# Side-chain replacements in a nanobody against ribonuclease VapC

The binder covers a patch formed mostly by the C-terminal part of ribonuclease VapC, from an archaeon of the TACK group. Helices, short strands and their connecting loops meet here, mixing charged side chains with aromatic and small nonpolar ones. Every structure and outcome below comes from computation, and none is an experimental measurement.

Target sequence: MPVRRESTIFVDTSAFYALEVESDVNHEAAREFLKELREGRYGTLLTTDYVLDETLTPLRLRYGVRAALEFLEKLRESASIRVVWVDEVVFEKALEYFERDEGRRWSFTDCTSFAVMELLGVEHAFAFDEDFERAGFARHP

Starting nanobody (VHH, 114 residues): QVQLVESGGGLVQAEGSLRLSCLVSGDAISSYALGWYRQAPGKQREFVARIAPFGFTFYADSVRGRFTISKDNSKKTLYLQMGSLQPEDTAVYYCRLLSSEDYWGQGTQVTVSS

Residues are numbered sequentially along each chain, without an antibody numbering scheme. Each mutant carries one replacement in the binder and is compared with the current lead, which at first is the starting nanobody.

## 1. P53->I

Binder P53, in CDR2, rests against E133 and R134 on a target helix. With P53->I, the binder is predicted to bind much less tightly. The mutant has no reliable placement on the target. Proline is compact and restricts the backbone, so isoleucine may disturb both the loop's shape and its fit against the helix. P53 stays.

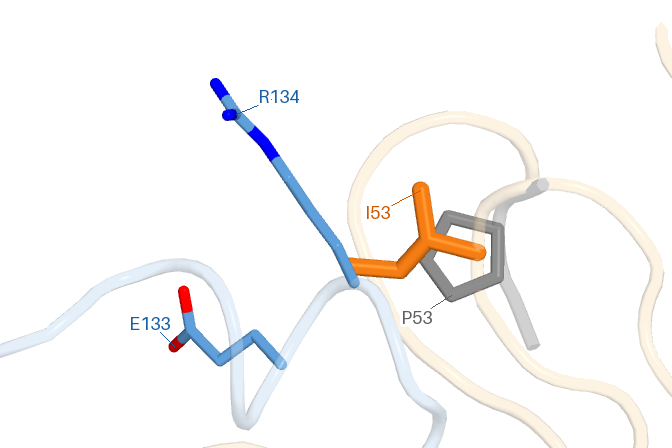
P53->I is overlaid on the lead's pose near target E133 and R134, with the old side chain gray, the new one orange and target residues blue. Dashes in these pictures mark polar contacts in a single prediction; the discussion ignores those that don't recur across predictions.

## 2. F58->L

Binder F58, in CDR2, lies against target E118 and F137. One would expect the F58->L mutant to bind about as tightly as the current lead.

Leucine keeps the E118 contact but loses F137, and the pose shifts. Binder F56 gains target A135, while binder Q44, P53 and F54 lose their packing with target R4, R134 and R104, respectively. A smaller hydrophobic side chain seems adequate here, but with no clear gain, F58 is kept.

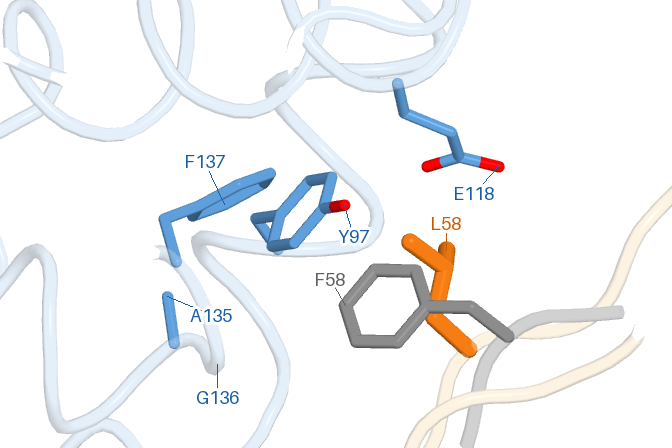
F58->L is shown with target Y97, E118 and F137.

## 3. R50->Y

Binder R50, in CDR2, forms a salt bridge with target E123 and a hydrogen bond to the backbone of target G136. The prediction for R50->Y is strongly unfavorable. No dependable complex emerges. Tyrosine can donate a hydrogen bond, but it has no positive charge and its rigid ring probably cannot serve both partners. R50 remains.

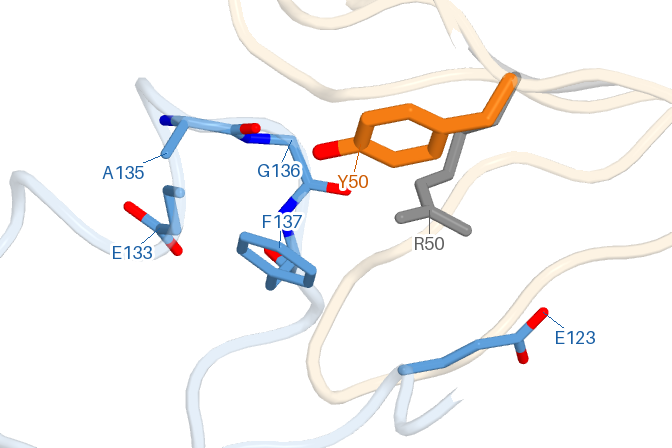
R50->Y is superimposed on the lead's pose beside target E123 and G136.

## 4. F58->N

This replacement puts a small amide where the binder's phenyl ring meets target E118 and F137. The F58->N mutant probably binds far worse. Its position on the target is uncertain. Asparagine is close to leucine in size, so polarity is the likelier problem, and the current lead is unchanged.

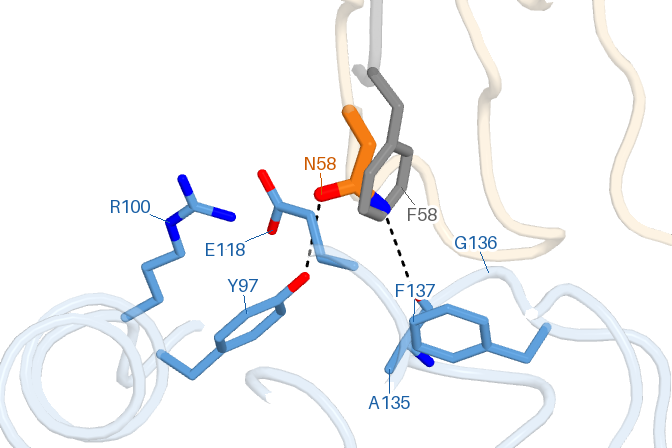
F58->N is shown among target Y97, R100, E118 and F137.

## 5. F58->R

Here the same binder ring, next to target E118 and F137, gives way to a long, positively charged side chain. The computed change in binding for F58->R is a decrease.

The prediction does not settle on a pose, so there is no evidence of a salt bridge with E118. Arginine's aliphatic stem may partly stand in for the ring, which could explain a smaller loss than with asparagine. F58 is retained.

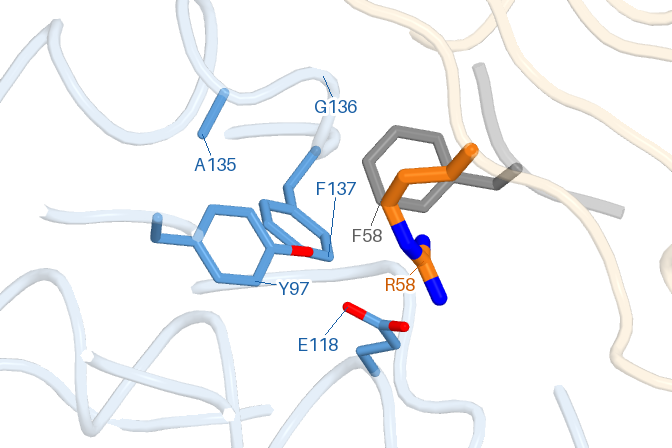
F58->R appears alongside target Y97, E118 and F137.

## 6. F58->S

Serine leaves only a short hydroxyl side chain where binder F58 touches target E118 and F137. With F58->S, the modelled binder holds the target much less tightly. No trustworthy pose is found, and the replacement is dropped. Taken together, the mutants at this position suggest a need for nonpolar bulk, though not necessarily an aromatic ring.

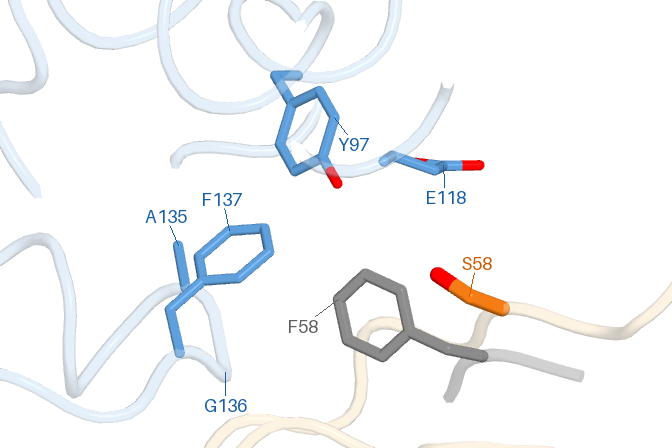
F58->S is drawn with target Y97, E118 and F137.

## 7. S99->I

Binder S99, in CDR3, only grazes A138 and H140 on a target strand. One would expect the S99->I mutant to bind far more weakly than the current lead. It cannot be placed with confidence. Serine's faint contacts do not explain so large a loss, although a branched side chain might crowd the strand or reshape the short CDR3. S99 stays.

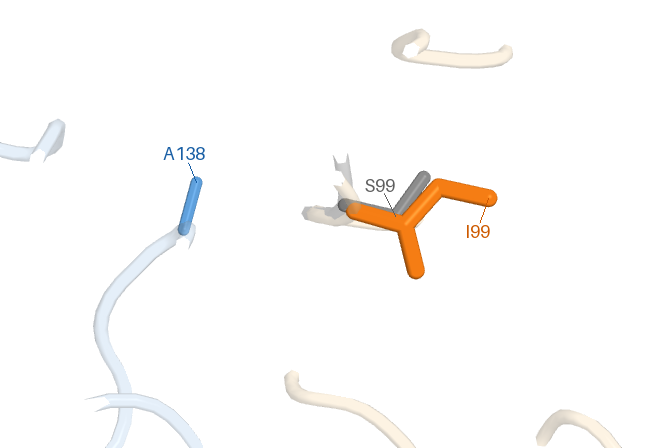
S99->I is laid over the lead's pose next to target A138.

## 8. S99->D

Aspartate brings a negative charge to the binder position that brushes target A138 and H140. S99->D is computed to be highly unfavorable. The binding geometry is left unresolved, and serine is kept. Since both a hydrophobic and an acidic replacement fare badly, serine's small size or its effect on loop shape may be what matters.

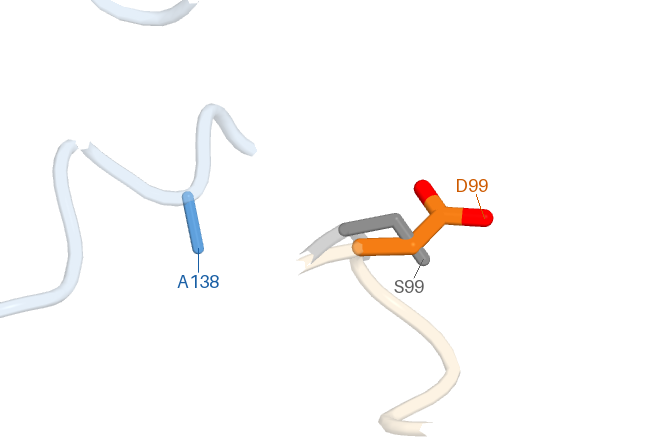
S99->D is overlaid on the lead's pose beside target A138.

## 9. S100->F

Binder S100, in CDR3, sits against target H140. The S100->F mutant probably binds much worse. The prediction offers no credible arrangement of the two chains. Phenylalanine can stack with histidine in principle, but a site that fits serine may have no room for a ring. S100 remains.

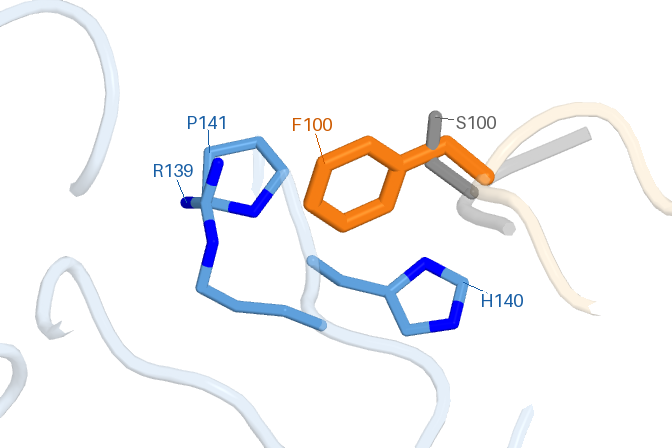
S100->F is superimposed on the lead's pose near target R139, H140 and P141.

## 10. F56->T

Binder F56, in CDR2, leans on target R100 and W106. The predicted effect of F56->T is a large drop in binding. The mutant lacks a well-defined pose. Threonine is short and partly polar, and likely offers too little nonpolar surface to the tryptophan ring and the arginine stem. The current lead stands.

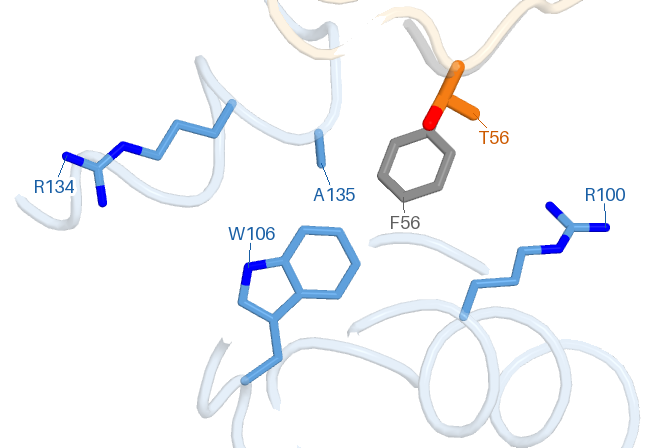
F56->T is placed on the lead's pose with target R100, W106, R134 and A135.

## 11. D102->Q

Binder D102, in CDR3, has no persistent contact with the target. With D102->Q, the binder appears in the prediction to bind more tightly.

Glutamine lightly touches target H124, A138 and H140. Binder L98 gains packing against target A138, while binder Q44 loses its packing with target R4. The glutamine's own contacts are faint, so the benefit may come from removing a negative charge or from letting CDR3 settle against the strand. This mutant becomes the current lead.

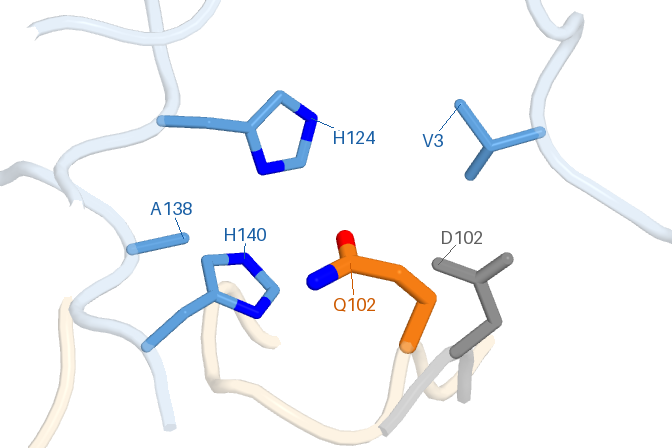
D102->Q is shown with target V3, H124, A138 and H140.

## 12. A33->P

Binder A33, in CDR1, nestles against G136 in a target loop. One would expect the A33->P mutant to bind much more weakly than the current lead. No convincing complex is obtained. Glycine allows a close approach that suits alanine's methyl group. Proline adds a ring and removes a backbone NH, which could spoil that fit or the binder's local fold. A33 is kept.

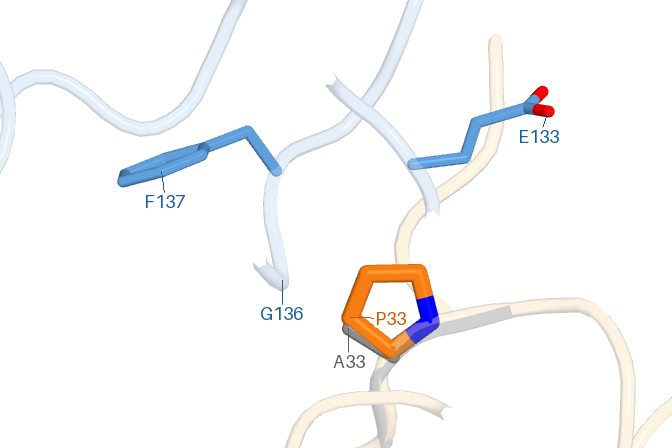
A33->P is overlaid on the lead's pose near target E133, G136 and F137.

## 13. F54->V

In the current lead, binder F54 in CDR2 contacts target E102 and R134. F54->V is predicted to be favorable.

Valine stays against R134 and gives up E102. The contacts alone do not explain the gain, but a compact side chain may fit along the arginine more easily, and a phenyl ring has little to offer a carboxylate. V54 joins Q102 in the current lead.

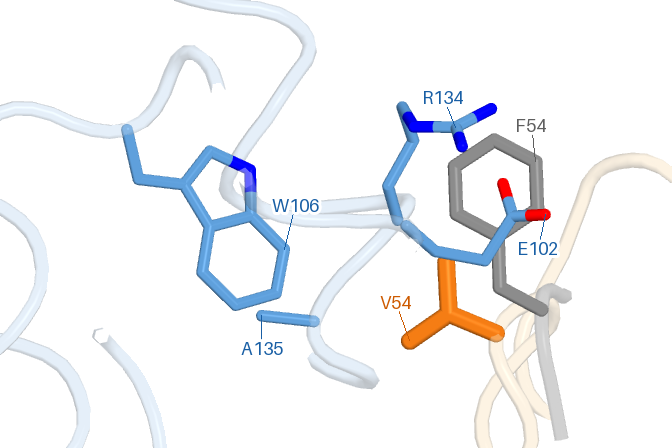
F54->V is drawn with target E102, W106, R134 and A135.

## 14. L98->H

Binder L98, in CDR3, fits against target E123 and A138. The L98->H mutant probably binds far worse.

Histidine makes only glancing contact with target E123, F137 and A138. Its flat, polar ring apparently cannot reproduce leucine's fit against the alanine and the glutamate's nonpolar stem, and no salt bridge forms in compensation. L98 stays.

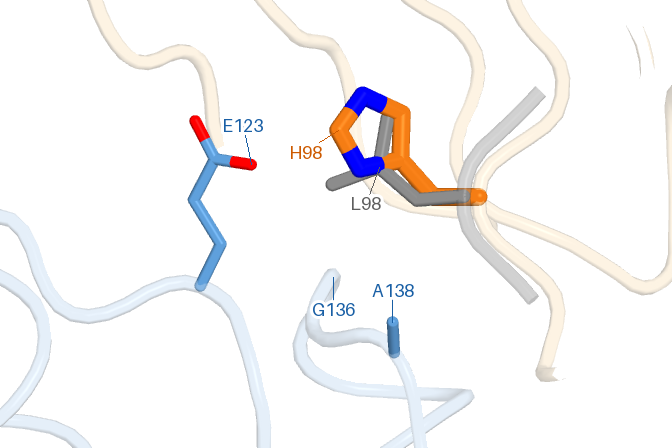
L98->H is shown beside target E123, G136 and A138.

## 15. F56->I

Binder F56 now touches target Y97 as well as R100 and W106. The computed change in binding for F56->I is an increase.

Isoleucine keeps the same partners, and binder V54 gains contact with target W106. A smaller but fully nonpolar side chain may let this part of CDR2 close around the tryptophan. Threonine, which is also branched, fared badly here, so hydrophobic surface probably matters, although that mutant was made on an earlier lead. I56 is carried forward with V54 and Q102.

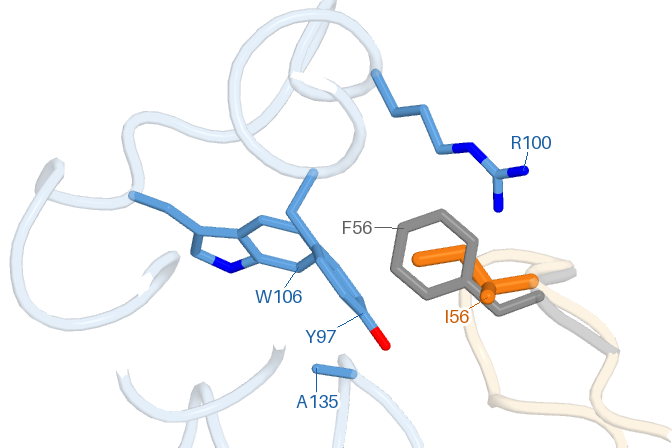
F56->I appears with target Y97, R100, W106 and A135.

## 16. P53->F

Binder P53 still lies against target E133 and R134, and this replacement puts a large aromatic ring there. With P53->F, predicted binding is much weaker. The mutant's placement is unreliable, and proline is retained. As with isoleucine, the likely cause is added bulk against the helix, loss of proline's backbone constraint, or both.

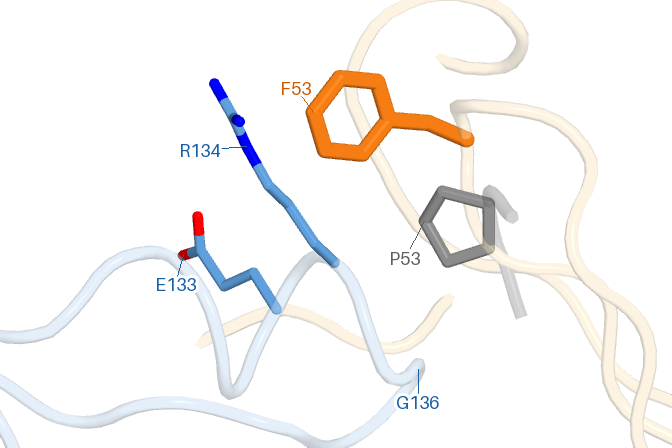
P53->F is superimposed on the lead's pose near target E133, R134 and G136.

## The final design

The best design carries F54->V, F56->I and D102->Q. It is predicted to bind far better than the starting nanobody, and its interface is modelled with confidence.

Final sequence: QVQLVESGGGLVQAEGSLRLSCLVSGDAISSYALGWYRQAPGKQREFVARIAPVGITFYADSVRGRFTISKDNSKKTLYLQMGSLQPEDTAVYYCRLLSSEQYWGQGTQVTVSS

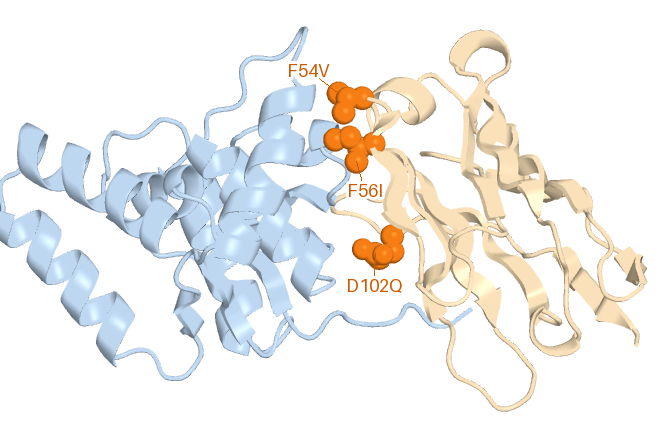
The final complex is shown with the target pale blue, the binder pale orange and the side chains that differ from the start as orange spheres.

## What this target wants from a binder

The predictions favor a polar anchor at target E123, which forms salt bridges with binder R50 and R96 and a hydrogen bond with binder Y37. R50 also reaches the backbone of target G136, and tyrosine is a poor substitute for it. R96 and Y37 were never replaced, so their importance is inferred from contacts alone.

Along CDR2, the predictions favor nonpolar side chains of the appropriate size. Binder V54 meets target W106 and R134 and makes a backbone-to-backbone hydrogen bond with R134, while binder I56 covers target Y97, R100 and W106. Both are preferred to phenylalanine, but threonine seems too small or polar at 56. Binder position 58, near target E118 and F137, accepts phenylalanine or leucine and disfavors asparagine, serine and arginine.

Where the chains approach closely, the predictions favor keeping the binder's compact residues: A33 against target G136, P53 against target E133 and R134, and S99 and S100 near target H140. Every larger side chain tried at these positions is strongly disfavored. Elsewhere in CDR3, they favor leucine over histidine at 98, and neutral glutamine over aspartate at 102.